The target, the archaeal DNA/RNA-binding protein Alba: MAEQTIIYIGNKPFMNYVTAVAMQFTSQDAKEVVIKARGRYISRAVDVAEVVRKKFMAGQVDIKSISIDSEERQVDQTGKKRRISSIEIVLVKKQ

The starting design, a 64-residue minibinder: MNEEKKKLAVKALAKLQKLWEEFEKSGSDSDRTSEIIEEIQEVIREAKRGNYSHLVLKELLDDE

Modelled complex:
């Protein structure tokens, strides 16, 4: 049974996210882990995925897909809009 | 015991924090960084064997 777990990147220590992703694969037997981030946290999400793939779980995990998106939100009553960028990185356990 | 697993999870979290600090300090010393990664992985394996991984995960990500 494939279990997909989503980890949202925020202000916690970087290594909390790396460790949590690794635990999903090794302790929770997840086959896919989805890393999601918005705005300023996008670069952190990439860093987390790369540390997991290249260092922590080298040879055991790969990137299945990377998706980017954005959404416009009206931010004040003058009609001004602000775009918020997002990323979704799907990591998979190699067989 | 639920309380015993909580104590184990707290101990594991403290160990993980120390190991990650050492990882950052070791810089480009690849032999030392590989040793630290193995130690972290053993902490994770211990939590799985003791059935307290959920508690460690909660503390790592806790906004609940």
């Amino acid at each position: 049974m494939a279990e997909q777990t989503i980890i949202y990147i925020g202000n916690k220590p970087f290594m909390n996210y790396v460790t949590a992703v690794a635990m999903q694969f090794t302790s929770q037997d997840a086959k896919e882990v989805v890393i999601k981030a918005r705005g300023r946290y996008i670069s952190r999400a990439v860093d987390v995925a790369e540390v997991v793939r290249k260092k922590f779980m080298a040879g055991q995990v790969d990137i299945k897909s990377i998706s980017i998106d954005s959404e416009e939100r009206q931010v004040d009553q003058t009609g001004k809009k602000r775009r918020i960028s997002s990323i979704e990185i799907v990591l998979v356990k190699k067989q | 015991m639920n309380e015993e697993k909580k104590k184990l999870a707290v101990k594991a979290l403290a160990k993980l924090q120390k190991l990650w600090e050492e990882f950052e300090k070791s810089g480009s010393d690849s032999d030392r960084t590989s040793e630290i990664i193995e130690e972290i992985q053993e902490v994770i394996r211990e939590a799985k064997r003791g059935n307290y991984s959920h508690l460690v995960l909660k503390e790592l990500l806790d906004d609940e």

The site lay mainly on two target helices, one carrying Met15, Thr19, Ala20 and Met23, the other Lys55 and Phe56. Binder helix 1 lay against target Met15 and Thr19, helix 2 covered target Phe56, and helix 3 ran along the target from Asn16 to Gln28. All structures and outcomes here were predicted by computation, and none came from an assay.

## Step 1: Ser53→Ala

The Ser53→Ala variant was set against the starting design, and its predicted binding was indistinguishable. The serine, on binder helix 3, had hydrogen-bonded to target Ser27, whereas alanine only grazed target Met23, Ser27 and Gln28. The bond appeared dispensable, but the mutation was not kept.

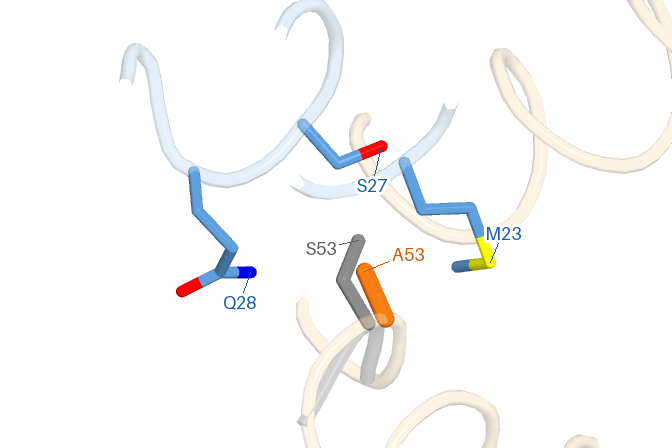
Binder Ser53→Ala beside target Met23, Ser27 and Gln28, with the old side chain gray, the new one orange and target residues blue. The close-ups each come from a single predicted structure, whose polar contacts are dashed; only those that persist from model to model count as bonds in the text.

## Step 2: Asp62→Glu

Asp62→Glu, in the binder's tail, brought no predicted change from the running best and was set aside. Both residues made a backbone hydrogen bond to target Lys12, a contact unlikely to depend on side-chain length.

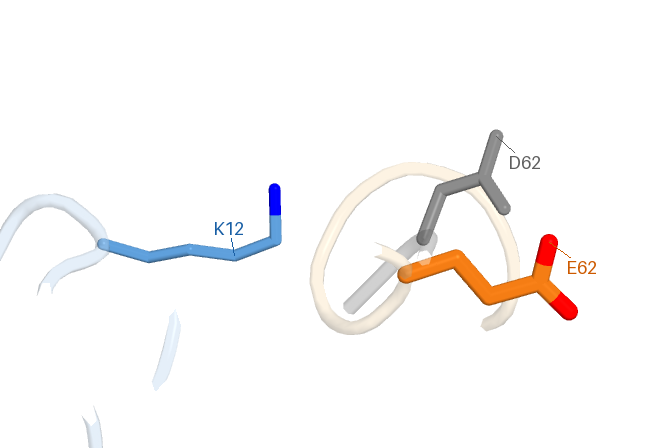
Binder Asp62→Glu beside target Lys12.

## Step 3: Trp20→Ile and Lys48→Val

Trp20→Ile with Lys48→Val seemed to hurt modelled binding, and both were dropped. On helix 1, tryptophan had contacted target Met15, Val18 and Phe56 and hydrogen-bonded to Thr19; isoleucine reached only Met15. On helix 2, valine still met target Ser27 but lost lysine's salt bridge to Asp29 and hydrogen bond to the Thr26 backbone.

Elsewhere, binder Phe23 gained target Met15, binder Ile44 gained target Thr26, and binder Leu57 lost target Gln28. Losing lysine's polar contacts was a plausible cause of the decline, though neither mutation was tested alone.

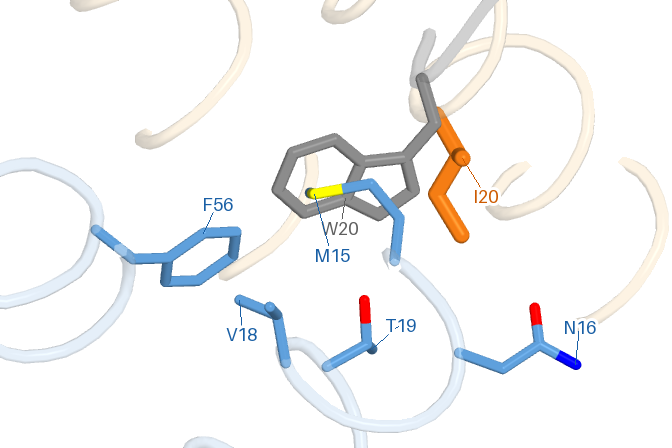
Binder Trp20→Ile among target Met15, Asn16, Val18, Thr19 and Phe56.

## Step 4: Gln41→Phe

With Gln41→Phe, the running best was outperformed in predicted binding, and the mutation was carried forward. Glutamine, on helix 2, had rested against target Phe56 and hydrogen-bonded to its backbone. Phenylalanine gave up that bond but touched both Phe56 and Ala22 of the target. An aromatic ring probably suited this nonpolar patch better than an amide did.

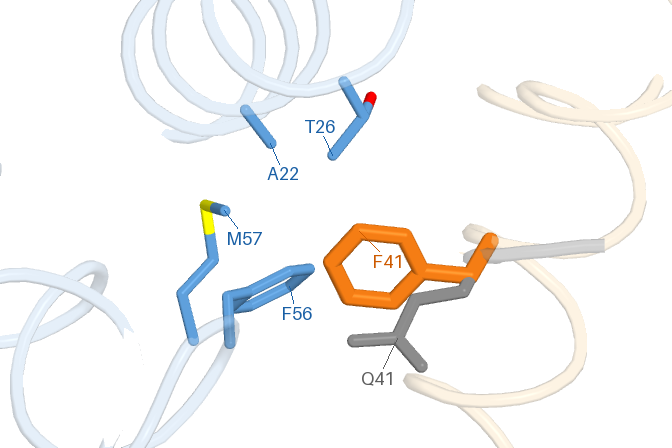
Binder Gln41→Phe among target Ala22, Thr26, Phe56 and Met57.

## Step 5: Ile37→Val

Following Ile37→Val on helix 2, the binder was expected to bind as strongly as before. Isoleucine had touched target Lys55 and Phe56, while valine, one carbon smaller, kept only Phe56. That apparently sufficed, but isoleucine stayed.

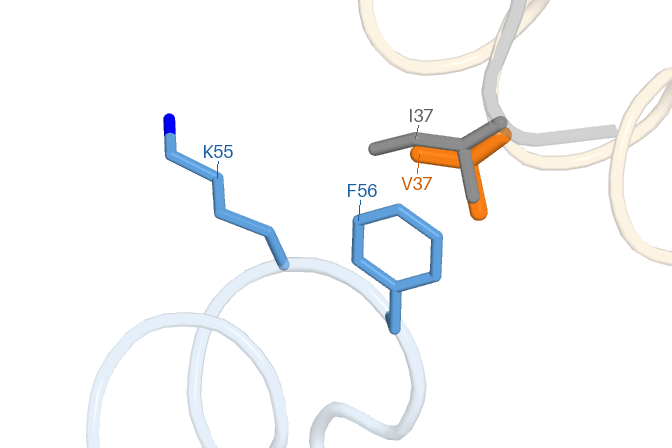
Binder Ile37→Val beside target Lys55 and Phe56.

## Step 6: Trp20→Ser and Thr33→Gln

Trp20→Ser with Thr33→Gln was predicted to enhance affinity, and this variant became the running best. Serine retained only target Met15 from tryptophan's contacts, and binder Glu24 now met that methionine too. On helix 2, threonine had made no lasting contact, whereas the longer glutamine hydrogen-bonded to target Lys55.

The new bond may have helped, or removing a bulky ring may have let helix 1 settle differently; the credit could not be divided. The tryptophan was evidently dispensable in this setting, which cast more suspicion on Lys48→Val in step 3.

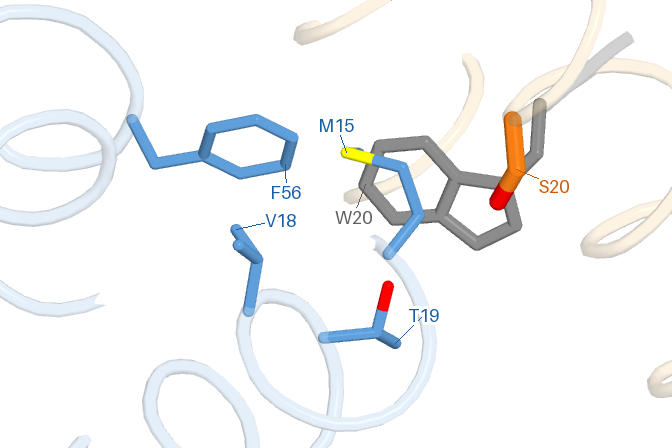
Binder Trp20→Ser among target Met15, Val18, Thr19 and Phe56.

## Step 7: Ile37→Val

Ile37→Val was set against the new running best, and computed binding was again indistinguishable. Valine once more held target Phe56 and lost Lys55, so having binder Gln33 nearby did not seem to alter this position's needs. Isoleucine was retained.

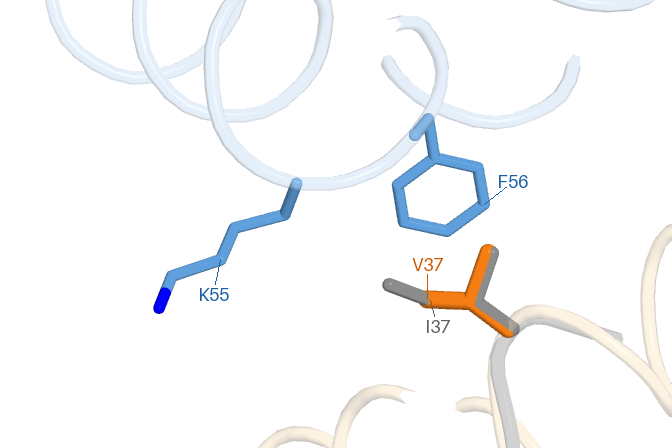
Binder Ile37→Val beside target Lys55 and Phe56.

## Step 8: Leu61→Ile

Leu61→Ile, on helix 3, registered no change in predicted binding and was not adopted. Leucine in the running best touched target Ile7, Tyr17 and Ala20. Its isomer kept the latter two, suggesting that reaching Ile7 added little.

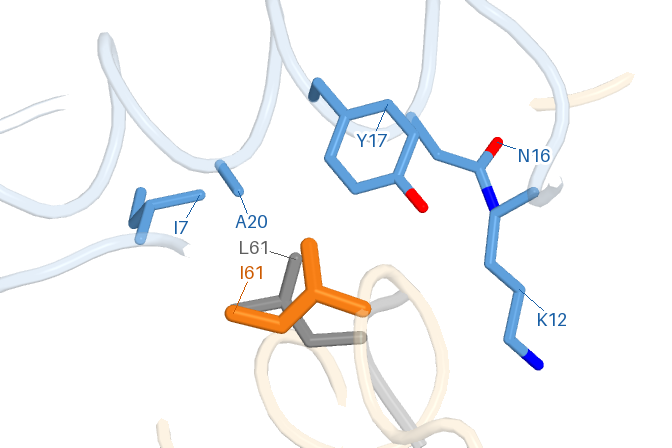
Binder Leu61→Ile among target Ile7, Lys12, Asn16, Tyr17 and Ala20.

## Step 9: Glu24→Asn and Asp62→Glu

Glu24→Asn with Asp62→Glu seemed binding-neutral in the model, and neither was kept. On helix 1, glutamate had lain against target Met15, which the shorter asparagine scarcely reached. The tail's backbone bond to target Lys12 persisted. Since Asp62→Glu had been neutral alone, binder Glu24's contact was probably minor.

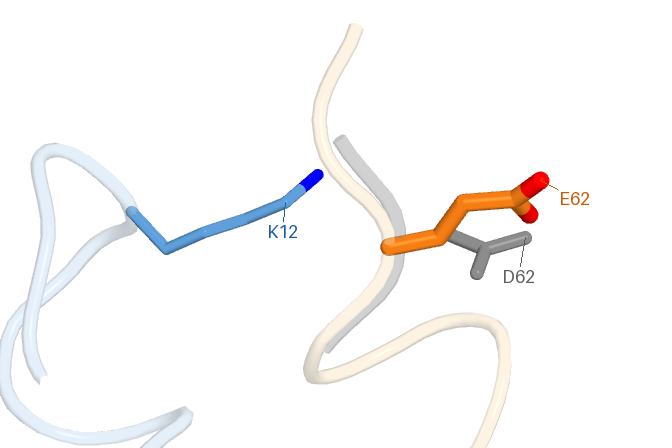
Binder Asp62→Glu beside target Lys12.

## Step 10: Leu60→Phe

Leu60→Phe left the running best as the better predicted binder and was discarded. Leucine, on helix 3, had fitted against target Asn16, Thr19 and Ala20, with a backbone hydrogen bond to Asn16. Phenylalanine still touched the first two but lost Ala20 and the bond. The rigid ring may have been too bulky for the helix to sit close.

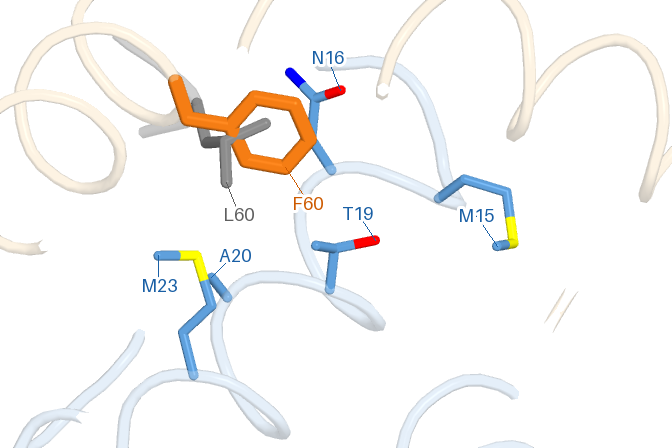
Binder Leu60→Phe among target Met15, Asn16, Thr19, Ala20 and Met23.

## Step 11: Leu57→Ser and Leu60→Ala

Following Leu57→Ser and Leu60→Ala, the binder was predicted to bind far more weakly, so both leucines stayed. Binder Leu57 had covered target Ala20, Met23, Gln24 and Gln28; serine merely brushed the first three. Alanine at position 60 kept the contact and backbone bond with target Asn16 but lost Thr19 and Ala20. Shrinking side chains on successive turns of helix 3 probably left much of this nonpolar surface uncovered.

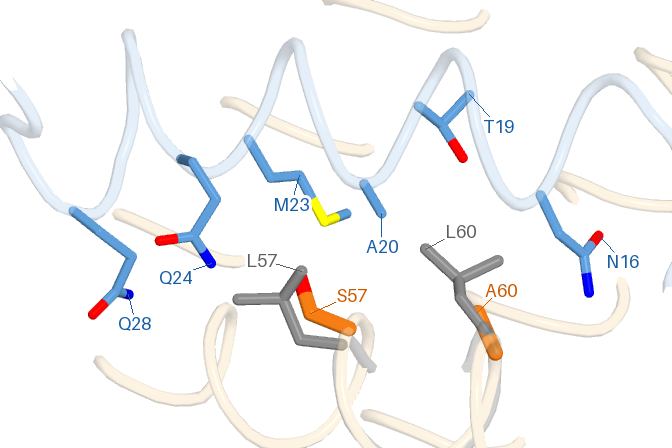
Binder Leu57→Ser and Leu60→Ala opposite target Asn16, Thr19, Ala20, Met23, Gln24 and Gln28.

## Step 12: Leu57→Gln and Leu60→Val

Leu57→Gln with Leu60→Val was predicted to reduce affinity sharply against the running best, and the pair was rejected. Glutamine kept target Met23 and Gln24 but lost Ala20 and Gln28. Valine, like alanine before it, held only target Asn16, backbone bond included. A new hydrogen bond from binder Ser53 to target Gln28 did not make up the difference.

Both double mutants withdrew these positions from target Thr19 and Ala20, suggesting that hydrophobic cover there mattered, although neither showed which leucine mattered more.

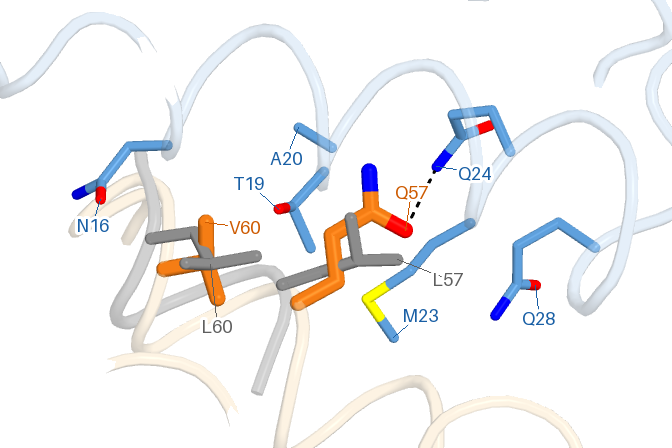
Binder Leu57→Gln and Leu60→Val opposite target Asn16, Thr19, Ala20, Met23, Gln24 and Gln28.

## Step 13: Phe23→Tyr

The Phe23→Tyr variant could not be told from the running best in predicted binding and went no further. On binder helix 1, phenylalanine had touched target Met15, Val51 and Phe56. Tyrosine lost Val51 but still bridged the other two, which may have been enough.

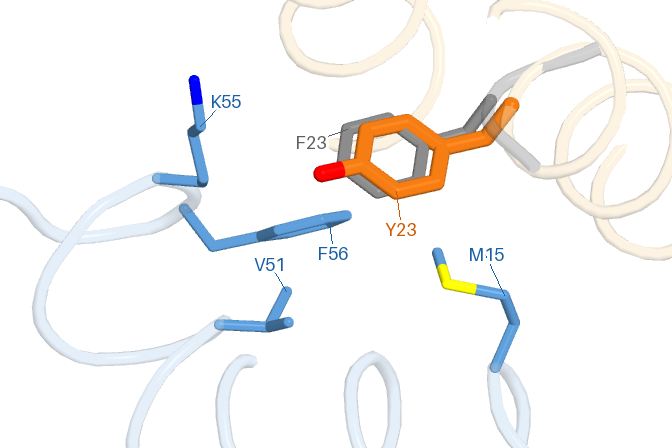
Binder Phe23→Tyr among target Met15, Val51, Lys55 and Phe56.

## Step 14: Ser26→Ala

Ser26→Ala, on binder helix 1, produced no change in computed binding and was left out. Neither residue made lasting contact with the target, consistent with a position outside the interface.

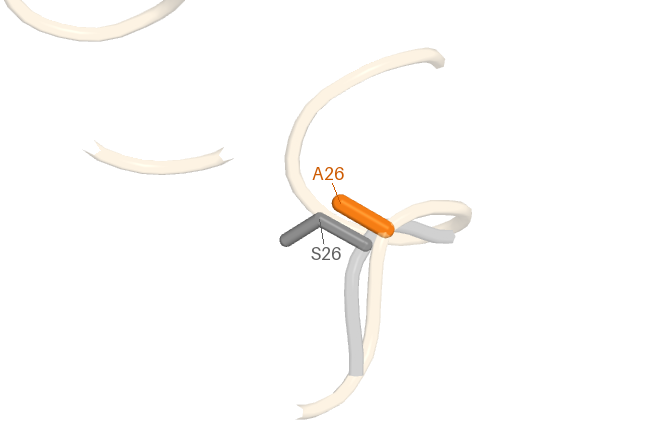
Binder Ser26→Ala, with no target residue near enough to be drawn.

## Step 15: Leu57→Ile

With Leu57→Ile, the running best was matched in predicted binding and stayed in place. Isoleucine kept target Met23 and Gln28 while losing Ala20 and Gln24. Contact with Ala20 from this position was therefore apparently optional. The setbacks in steps 11 and 12 more likely reflected polarity at binder position 57, shortening at 60, or both.

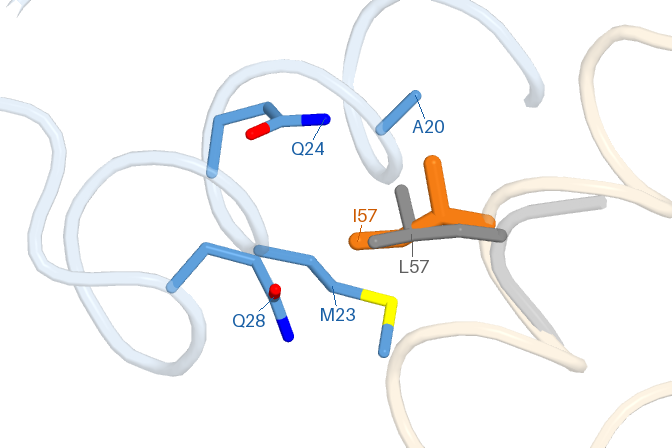
Binder Leu57→Ile among target Ala20, Met23, Gln24 and Gln28.

## Step 16: Asp62→Gly

Following Asp62→Gly, modelled binding was as strong as before, and aspartate was retained. Glycine lost the backbone hydrogen bond to target Lys12 and only skimmed that residue, so even this bond seemed to contribute little.

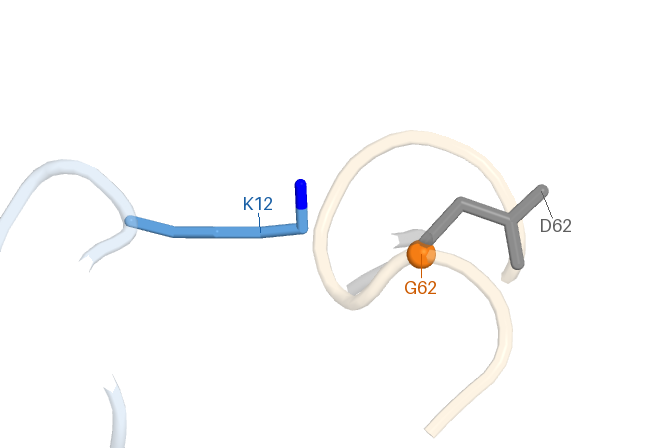
Binder Asp62→Gly beside target Lys12.

## The overall best design

The best design carried Trp20→Ser, Thr33→Gln and Gln41→Phe: MNEEKKKLAVKALAKLQKLSEEFEKSGSDSDRQSEIIEEIFEVIREAKRGNYSHLVLKELLDDE

It was predicted to bind far better than the starting design, and its interface was modelled with confidence.

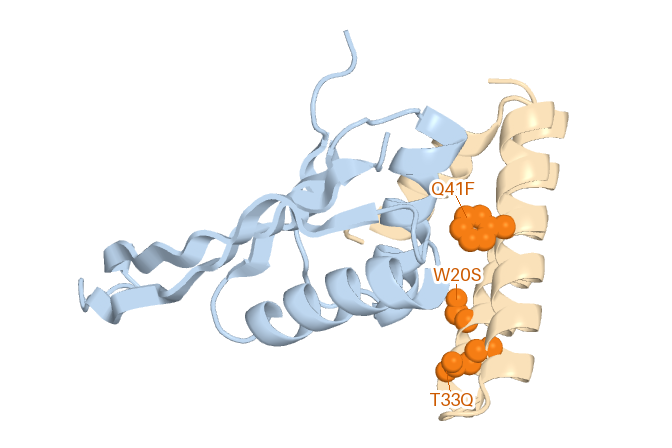
The final complex, with the target pale blue, the binder pale orange and side chains that differ from the start as orange spheres.

## What the target wanted

The predictions favored hydrophobic cover over two neighboring patches. Around target Phe56, they preferred phenylalanine to glutamine at binder position 41, the only gain traced to a single mutation. Binder Ile40, an aromatic residue at 23 and isoleucine or valine at 37 completed that cluster. Over target Thr19, Ala20 and Met23, they favored leucine at binder position 60 and leucine or isoleucine at 57.

At the edges, they favored binder Gln33, reaching target Lys55, together with the small binder Ser20. Binder Lys48, opposite target Asp29, looked worth keeping, though that evidence also came from a paired change. The substitutions tried at binder positions 24, 26, 53, 61 and 62 made little predicted difference. The changes to avoid were phenylalanine at 60, Trp20→Ile combined with Lys48→Val and, above all, a polar residue at 57 together with a smaller one at 60.